# An antibody Fv against a Salinarimonas RelE/ParE family toxin

The target is a RelE/ParE family toxin from a type II toxin-antitoxin system of Salinarimonas, and the sequence shown may be one domain of the protein. The binding site is a largely helical surface, rich in arginine and aliphatic side chains, bordered by a strand and a short loop.

Target sequence: MPARLRIAPAAARDLDKVRLWLRQPGSGRQASLALRNIAAAIADLASAPFRWPESVDHPRRRVRIVRGHTIVYRVEPDDPLLPAEETRVIVLRVFQPRQNRVLG

Starting Fv: VH: QVQLVQSGAEVKKPGASVKVSCKASGYTFTSYGMNWVRQAPGQGLEWMGNINPGSGSTNYNEKFKNRVTMTRDTSTSTVYMELSSLRSEDTAVYYCARESVRGFDYWGQGTLVTVSS VL: DIVMTQSPDSLAVSLGERATINCKSSQSLDNEDGAPPELTWYQQKPGQPPKLLIYWTSLRQSGVPDRFSGSGSGTDFTLTISSLQAEDVAVYYCQNYNNPPYTFGGGTKVEIK

Predicted starting complex, target first:
């Protein structure tokens, strides 16, 4: 059973920017597929909440990189011994490549 | 915060046109698509089309393609939907709705357009 | 165009009981790359615009209570209210949000029995 998945408001705004940029005319097929790859990676976090490493700067936050974008998330409870279905994954941010990264 | 404020109710005769406005505030106007959805009395929701306020590009439901025009004015953060050759079945509440990665996350209050002889 | 068909048209459920609403699309909404289908659910109360409840098939919008859940894949999707409350009386709509046209289901009216 997968974890429950939530997308925090800041991450939703990050994704809105990605969606608009990637789906504009002239973006190309590979750019359009990138949004779906990011969405797939976010959904997959629920299957293995503790698979990706903790952030060096923020130990209770985890980082997955896909298509140059950095998905920052946390797991509640933060206990790797728990089965996924007893946890919740909260996506905190989705940073574009080389974006200034201030975690709230 | 985010608000979408629409123009007031309209009464029209068959064959006329109507132009409904939707003024956006509380966010970067050009960063989100704007959609129009109508709802006839006692009926469901019907998507009419959208506009990219940055580029002005539009995508219309084929049902309305020959009668609907969507435009925007970036200086006033306002989108417009004009429906021509009105008929009685066009009587509905017309909504603007902001397009996000999640869905239509903010909606205007709705504009009743009544078409009667 | 993808036709969205909801069932039932209306249902009456006792307070605290489970309400189940079905939505069927005329074509699969599955994505080859594993992204969740962009199938959205809205709640609409009389005299109000619709309110976004569920997106990406199963994710709750901010402020939506845990009793609301969505599920499904392919052509078959479900909105479940696990314990109906008085404030849940509304019409519920599913929507294809994968690609335009962003077509809606016909709606399901939920009432207290």
């Amino acid at each position: 059973m997968p974890a429950r998945l939530r997308i925090a408001p800041a991450a939703a705004r990050d994704l809105d920017k990605v969606r608009l940029w990637l789906r504009q005319p002239g973006s190309g097929r590979q750019a359009s597929l990138a949004l779906r790859n990011i969405a797939a990676a976010i959904a997959d976090l629920a299957s293995a909440p503790f698979r990706w490493p903790e952030s060096v700067d923020h130990p209770r936050r985890r980082v997955r990189i896909v298509r140059g974008h950095t998905i920052v998330y946390r797991v509640e409870p933060d206990d790797p011994l728990l089965p996924a279905e007893e946890t919740r994954v909260i996506v905190l941010r989705v940073f574009q490549p080389r974006q200034n990264r201030v975690l709230g | 915060q985010v608000q979408l404020v629409q123009s007031g109710a309209e009464v029209k005769k068959p064959g006329a046109s109507v132009k409904v406005s939707c003024k956006a505030s509380g966010y970067t106007f050009t960063s989100y698509g704007m959609n129009w959805v109508r709802q006839a009395p006692g009926q469901g929701l019907e998507w009419m089309g959208n506009i990219n306020p940055g580029s002005g590009s539009t995508n219309y439901n084929e049902k309305f393609k020959n009668r609907v025009t969507m435009t925007r004015d970036t200086s006033t953060s306002t989108v417009y939907m004009e429906l021509s050759s009105l008929r009685s079945e066009d009587t509905a509440v017309y909504y603007c709705a902001r397009e996000s990665v999640r869905g239509f996350d903010y909606w205007g209050q709705g504009t009743l357009v009544t078409v009667s002889s | 165009d993808i036709v969205m068909t909801q069932s039932p048209d209306s249902l009456a459920v006792s307070l605290g009981e489970r309400a189940t609403i079905n939505c069927k699309s005329s074509q699969s909404l599955d994505n080859e790359d594993g992204a969740p289908p962009e199938l959205t659910w809205y709640q609409q109360k009389p005299g109000q615009p619709p309110k976004l409840l569920i997106y990406w098939t199963s994710l709750r919008q901010s402020g939506v209570p845990d009793r609301f859940s969505g599920s499904g894949s392919g052509t078959d999707f479900t909105l479940t209210i696990s314990s109906l409350q008085a404030e849940d009386v509304a019409v519920y709509y599913c929507q294809n949000y994968n690609n335009p046209p962003y077509t809606f289901g016909g709606g399901t009216k939920v009432e207290i029995k």

Binder residues are labelled HC (heavy chain) or LC (light chain) and numbered sequentially along each chain; unlabelled residues belong to the target. All structures and all effects on binding are computed, not measured. Each variant is built on and compared with the working design, the best candidate up to that point.

## HC CDR3 and LC CDR2

HC S100T, in CDR3, is predicted to be harmful. The serine only grazes Asp16 and Arg19, whereas threonine rests against Asp16. Closer contact brings no benefit, perhaps because a branched side chain fits this part of the loop poorly. The serine stays.

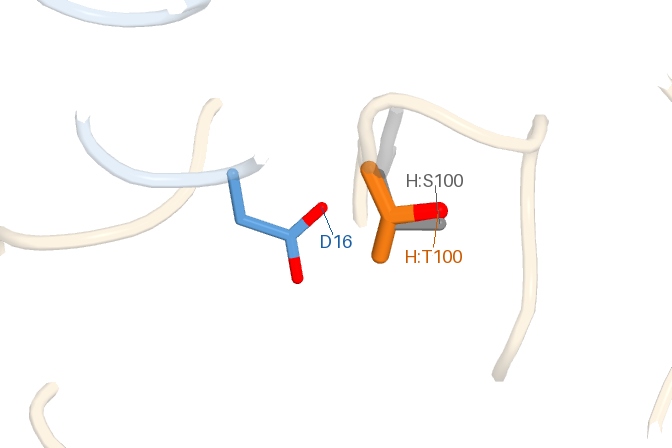
HC S100T beside Asp16, with the old side chain in gray, the new one in orange and target residues in blue. Throughout, dashed lines are the polar contacts of just the one model drawn; the discussion ignores those that don't recur across predictions.

The neighbouring mutation HC E99S is expected to give a much weaker binder. The glutamate lies against Arg19 and forms a salt bridge with it, and with serine the complex cannot be modelled reliably. Serine has neither the charge nor the reach for that pairing, which probably anchors the loop. The glutamate is kept.

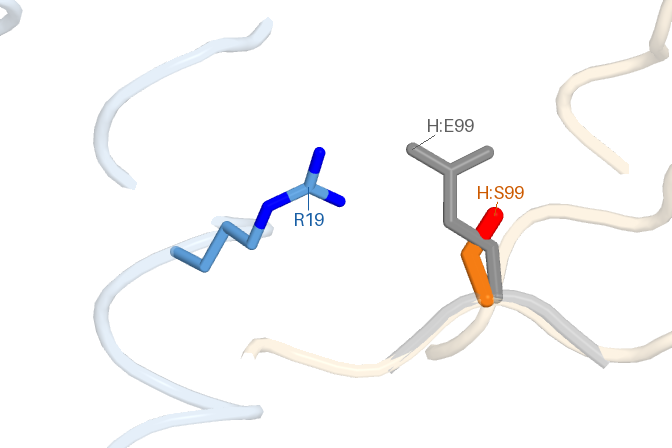
HC E99S near Arg19, with the variant superimposed on the earlier design's pose.

In LC CDR2, W56M is predicted to be very harmful. The tryptophan covers a hydrophobic patch made of Ile7, Ala39 and Ile42, while the methionine variant has no dependable binding orientation. Methionine is also nonpolar, so the patch seems to need the broad, rigid ring. The mutation is dropped.

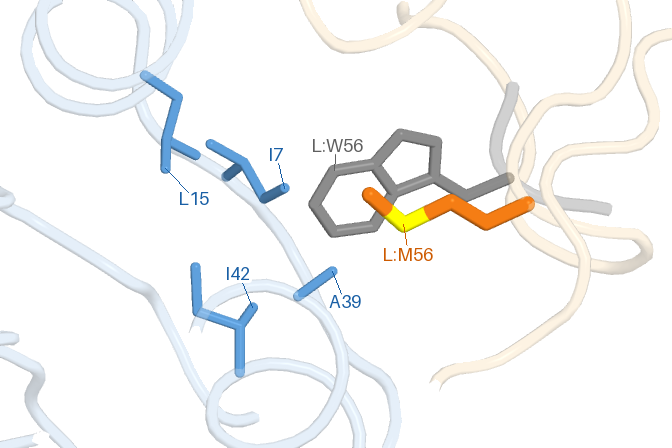
LC W56M with Ile7, Leu15, Ala39 and Ile42.

## LC CDR1

The LC D33T variant is expected to be a stronger binder and becomes the working design. Threonine gives up the aspartate's salt bridge to Arg36 but still lies against that residue and also reaches Asn37. Elsewhere, LC Glu32 meets Leu33, LC Ala35 replaces LC Pro36 against Ala39, and LC Asp66 pairs with Arg4, while LC Glu38 loses its bridge to Arg23. A small neutral residue may let this acidic loop sit better on the helix.

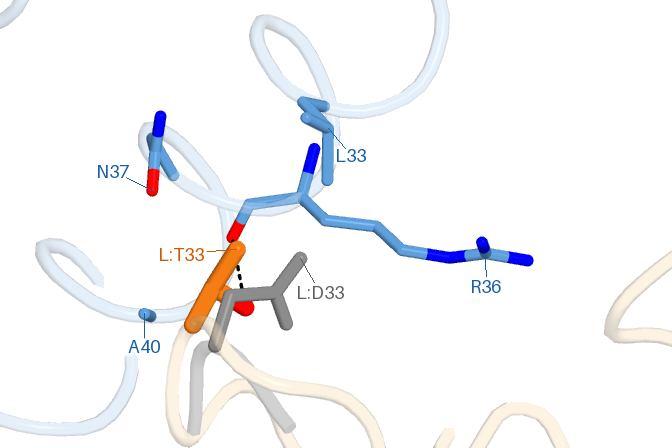
LC D33T with Leu33, Arg36, Asn37 and Ala40.

A far weaker binder is predicted for LC A35P. The alanine nestles against Arg36, Ala39 and Ala40, and the proline variant yields no trustworthy model of the complex. Proline restricts the backbone and adds bulk, either of which could spoil such a close fit. Alanine remains.

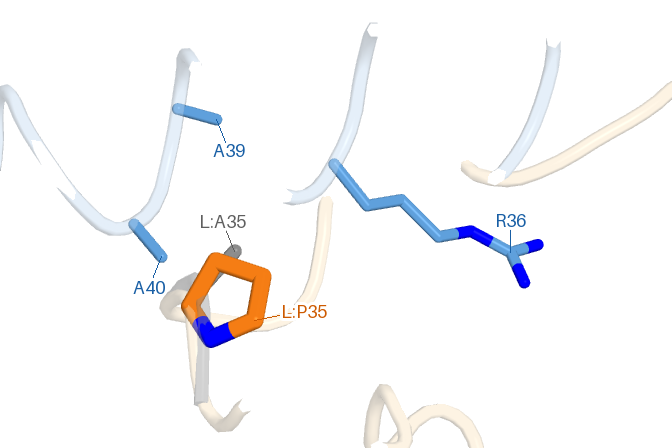
LC A35P with Arg36, Ala39 and Ala40.

## Around Leu20 and the rim of the site

HC N52D + LC Y55H, in CDR2 and the framework respectively, is predicted to be strongly harmful and is discarded. HC Asn52 brushes Leu20, and the aspartate makes no consistent contact. LC residue 55 only skims Ile7, whether tyrosine or histidine. These small differences do not explain so large an effect, though both mutations add polarity near hydrophobic residues.

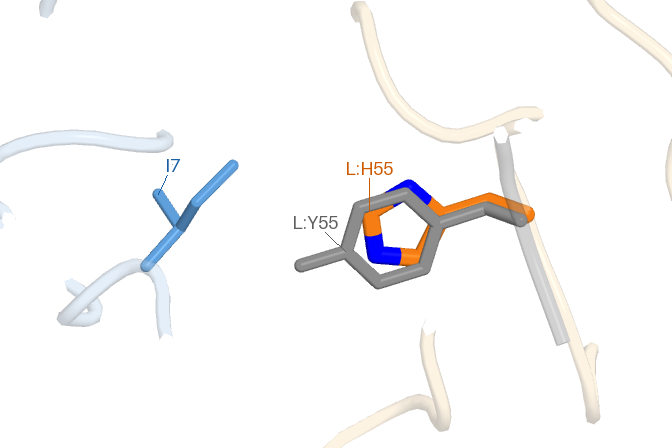
LC Y55H beside Ile7.

HC G33I, in CDR1, is predicted to be helpful and joins the working design. Glycine hardly reaches Leu20, whereas isoleucine sits against it. Burying the leucine under a branched aliphatic side chain is the likely source of the gain.

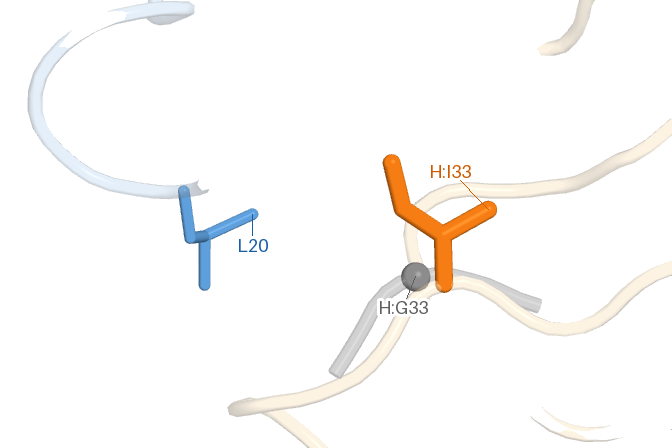
HC G33I beside Leu20.

In LC CDR3, N99Q is predicted to be harmless, leaving binding about the same. The asparagine's marginal contact with Arg36 disappears with glutamine, while LC Asn98 gains a hydrogen bond to that arginine. Neither amide at position 99 appears to contribute much, and the working design is unchanged.

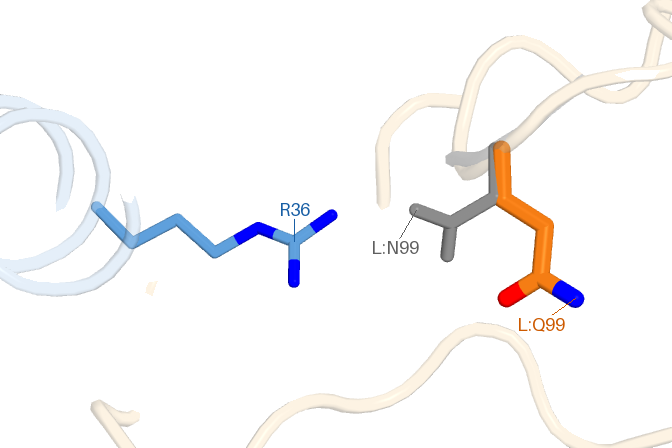
LC N99Q near Arg36.

The HC I33V + E99P variant is expected to bind much more weakly and is set aside. Valine no longer holds Leu20, and proline loses the salt bridge to Arg19. LC Tyr102 also loses its hydrogen bond to Arg19, and LC Glu32 its pairing with Arg29. Arg6 gains a bridge to LC Asp66 but comes close to the like-charged LC Arg60. The result agrees with the single mutations at both positions, although their shares cannot be separated.

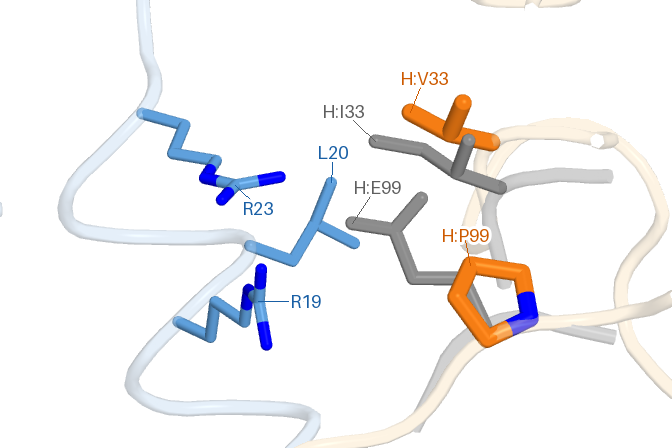
HC I33V + E99P with Arg19, Leu20 and Arg23.

## Along the target helices

HC Y32G + LC P36K + LC E38L + LC Y102N is predicted to be very harmful. Glycine removes the hydrogen bond that HC Tyr32 by now makes to Asp16, leucine touches Arg36 without the glutamate's salt bridge, and asparagine loses the hydrogen bond to Arg19. Lysine trades the proline's contact with Ala43 for Ala39, Ala40 and a backbone hydrogen bond to Arg36, while LC Thr33 leaves the helix. The lost polar partners plausibly outweigh the new contacts, and none of the mutations is kept.

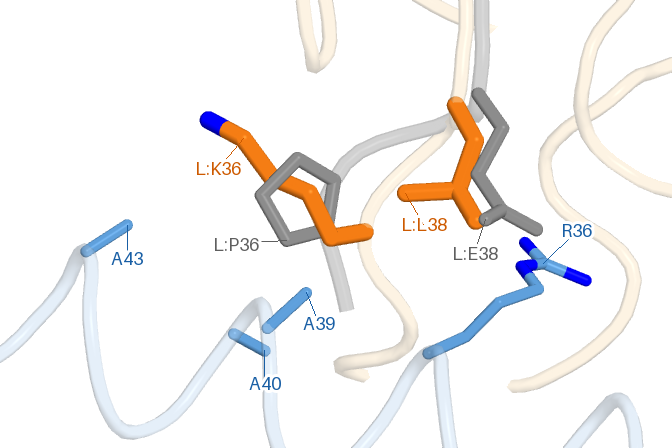
LC P36K + E38L with Arg36, Ala39, Ala40 and Ala43, the previous binder superimposed on the new pose.

With LC A35W, the Fv is expected to be a far weaker binder. Tryptophan abandons the alanine's place against Arg36, Ala39 and Ala40 and contacts Ala43 instead. Together with the proline result, this suggests room for only a small side chain, and alanine is retained.

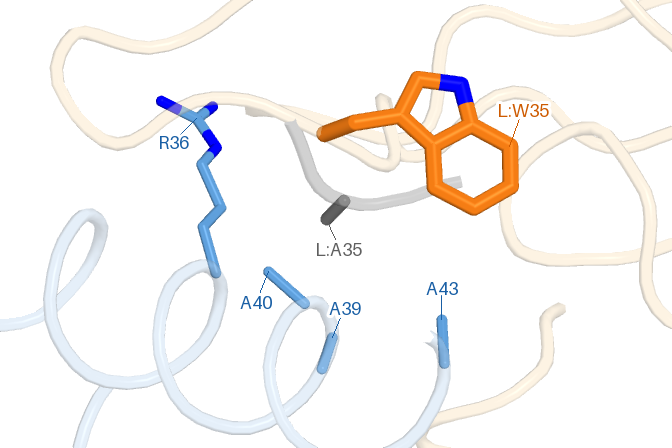
LC A35W with Arg36, Ala39, Ala40 and Ala43.

The combination HC V101Q + LC A35I + LC Y55L + LC N99E is predicted to be severely harmful and is not adopted. HC Val101 normally lies against Leu15 and Arg19, with a backbone hydrogen bond to Asp16, while LC Tyr55 and LC Asn99 make only glancing contacts. The variant's placement is too uncertain to assign new ones. A polar residue at HC 101 and extra bulk at LC 35 are both plausible causes.

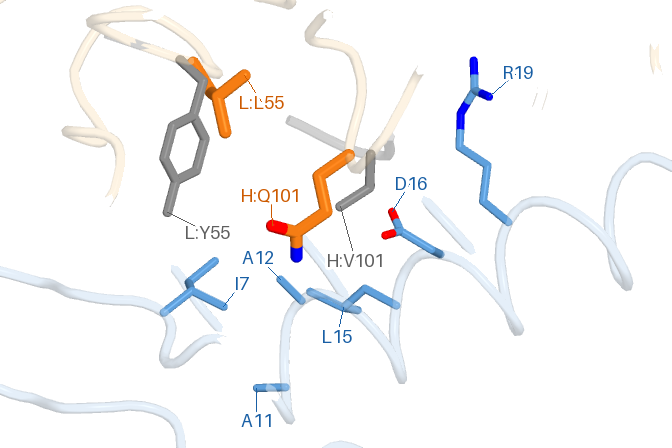
HC V101Q + LC Y55L with Ile7, Leu15, Asp16 and Arg19, the variant superimposed on the earlier design's pose.

## Asp16 and the target strand

HC Y32F + LC L59M is expected to give a weaker binder, so neither mutation is carried forward. Phenylalanine still touches Asp16 but lacks the hydroxyl that hydrogen-bonds to it. Methionine, in LC CDR2, keeps the leucine's contacts with Leu5 and Ile7. The missing hydrogen bond is the more evident explanation, though it is not tested alone.

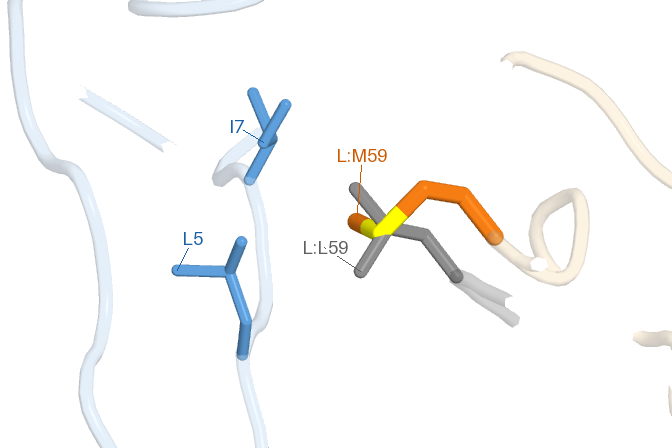
LC L59M with Leu5 and Ile7.

A much weaker binder is predicted for HC S31N + HC S100N + LC L59F + LC R60M, which is discarded. The asparagines at HC 31 and HC 100 press closer to Leu20 and Asp16, respectively. Phenylalanine adds Ile42 and Ala43 to the leucine's contacts, methionine removes a positive charge near Arg4 and touches Arg6, and LC Asp66 gains bridges to Arg6 and Arg88. However, HC Ile33 loses Leu20 and LC Ala35 loses Ala39. Gains along the strand may come at the expense of the fit on the helices.

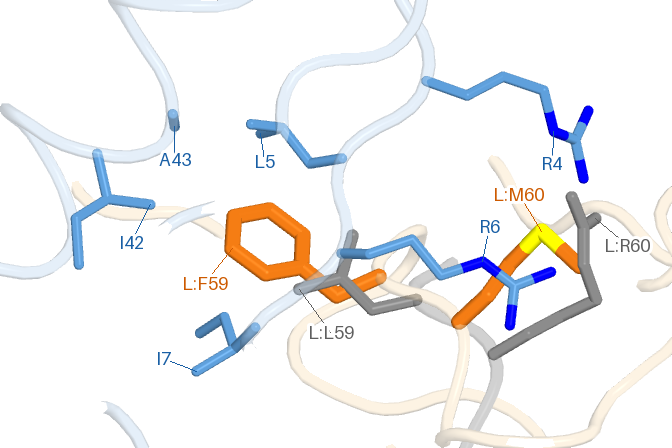
LC L59F + R60M with Arg4, Leu5, Arg6, Ile7, Ile42 and Ala43.

HC S100N + V101Q is predicted to be highly harmful, and the working design stands. The serine sits lightly by Asp16 and the valine covers Leu15 and Arg19, but with both replaced no reliable complex emerges. Every variant altering either position is predicted to bind more weakly, suggesting that this stretch of CDR3 needs compact side chains.

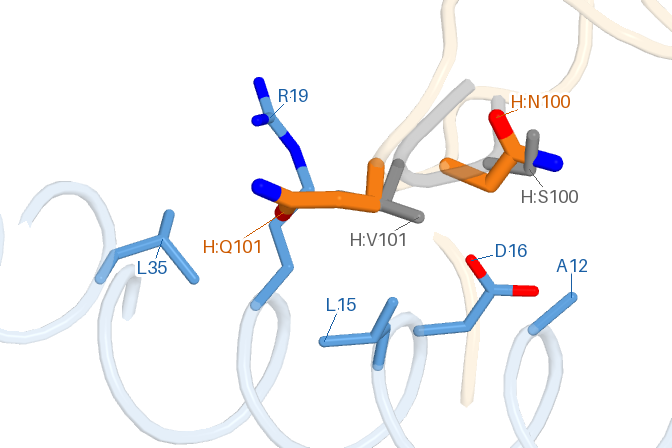
HC S100N + V101Q with Ala12, Leu15, Asp16, Arg19 and Leu35.

The HC S57K + R102V variant is expected to be a stronger binder, and both mutations are carried forward. Neither serine nor lysine at CDR2 position 57 makes a persistent contact here. The arginine in CDR3 only grazes Ile7 and Ala12, and valine grazes Ala12 alone. The clearest gain is a hydrogen bond from HC Ser100 to Asp16. Removing the long arginine may let CDR3 settle, but neither mutation can be credited separately.

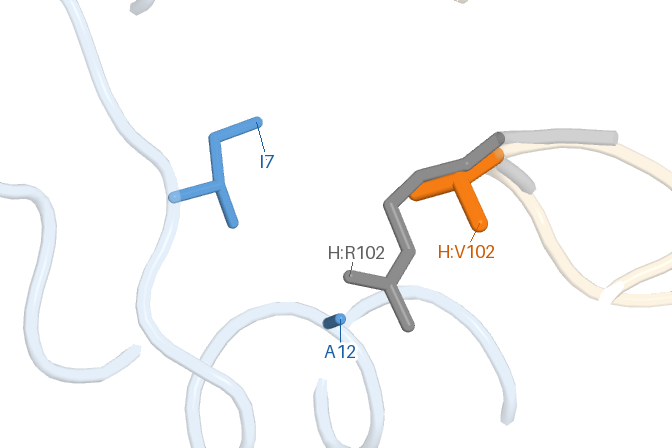
HC R102V with Ile7 and Ala12.

## Leu20 and the arginine cluster

HC Y32N + HC N52F + LC L59F + LC N99D is predicted to be helpful and becomes the working design. HC Asn32 preserves the hydrogen bond to Asp16. HC Phe52 spreads over Leu20, Arg23, Gln24 and Pro25, where asparagine scarcely reached the target. LC Asp99 turns a marginal contact into salt bridges with Arg23 and Arg36, and LC Phe59 keeps Leu5 while exchanging Ile7 for Ala43.

Nearby, HC Arg98 pairs with Asp16, LC Glu38 pairs with Arg19 and HC Ser31 meets Lys17, while LC Thr33, LC Ala35 and LC Trp56 let go of Asn37, Ala39 and Ile7, respectively. The new aromatic cover and charge pairing are likely contributors, though no mutation is isolated. LC L59F also appears in a variant predicted to be much weaker, so its own value is uncertain.

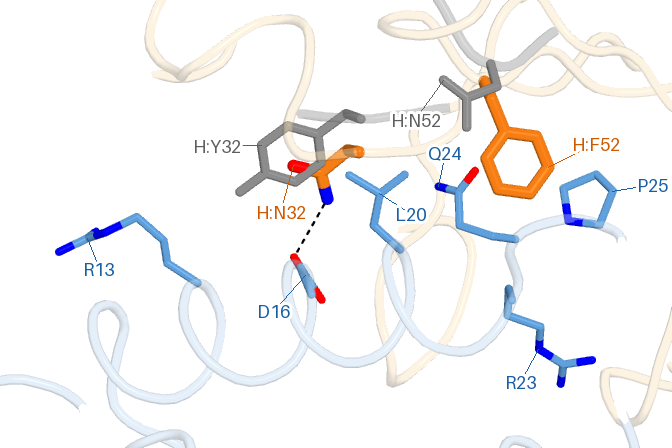
HC Y32N + N52F with Asp16, Leu20, Arg23, Gln24 and Pro25.

For HC I33A + LC T33D, the prediction is a weaker binder, and both mutations are dropped. Alanine is too short to do more than brush Leu20. The restored aspartate does not regain its salt bridge: it loses the threonine's contact with Arg36 and only skims Leu33, Asn37 and Ala40. HC Ser31 and LC Ala35 also lose Lys17 and Ala40. This agrees with the earlier single mutations at both positions.

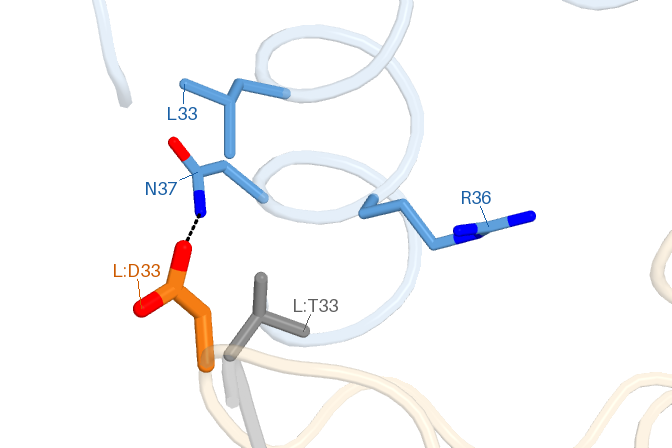
LC T33D with Leu33, Arg36 and Asn37.

## What the predictions favor

The best design overall carries HC Y32N + G33I + N52F + S57K + R102V and LC D33T + L59F + N99D. It is expected to be a much stronger binder than the starting Fv, and its interface is modelled with confidence.

Final Fv: VH: QVQLVQSGAEVKKPGASVKVSCKASGYTFTSNIMNWVRQAPGQGLEWMGNIFPGSGKTNYNEKFKNRVTMTRDTSTSTVYMELSSLRSEDTAVYYCARESVVGFDYWGQGTLVTVSS VL: DIVMTQSPDSLAVSLGERATINCKSSQSLDNETGAPPELTWYQQKPGQPPKLLIYWTSFRQSGVPDRFSGSGSGTDFTLTISSLQAEDVAVYYCQNYNDPPYTFGGGTKVEIK

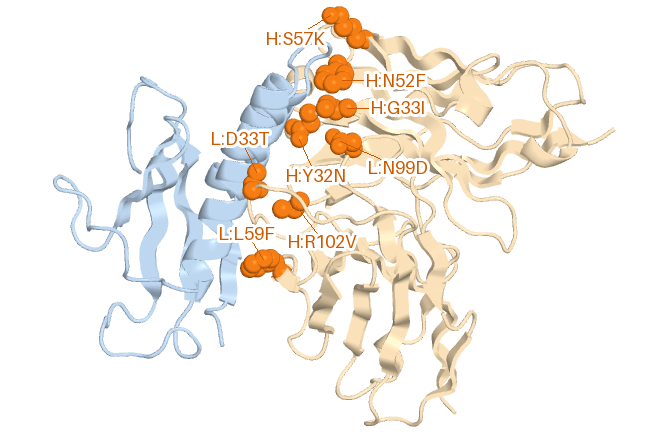
The final complex, with the target in pale blue, the binder in pale orange and side chains that differ from the start as orange spheres.

The predictions favor acidic partners for the target's central arginines: HC Glu99 for Arg19, supported by LC Glu38 and a hydrogen bond from LC Tyr102, and LC Asp99 for Arg23 and Arg36. Placement matters, since neutral threonine is preferred to aspartate at LC 33. Asp16 is best met by hydrogen-bond donors, such as asparagine or tyrosine at HC 32 and serine at HC 100.

The nonpolar patches call for matched shapes. Leu20 suits isoleucine at HC 33, with phenylalanine at HC 52 extending toward Pro25. Leu15 is covered by HC Val101, Ala39 and Ile42 by the ring of LC Trp56, and Leu5 by a hydrophobic residue at LC 59.

The models disfavor anything larger than alanine tried at LC 35, bulkier residues at HC 100 and HC 101, a shorter side chain at HC 33, and loss of the HC 99 charge or the LC 56 ring. Added contacts at the rim are not expected to compensate for disturbing these positions.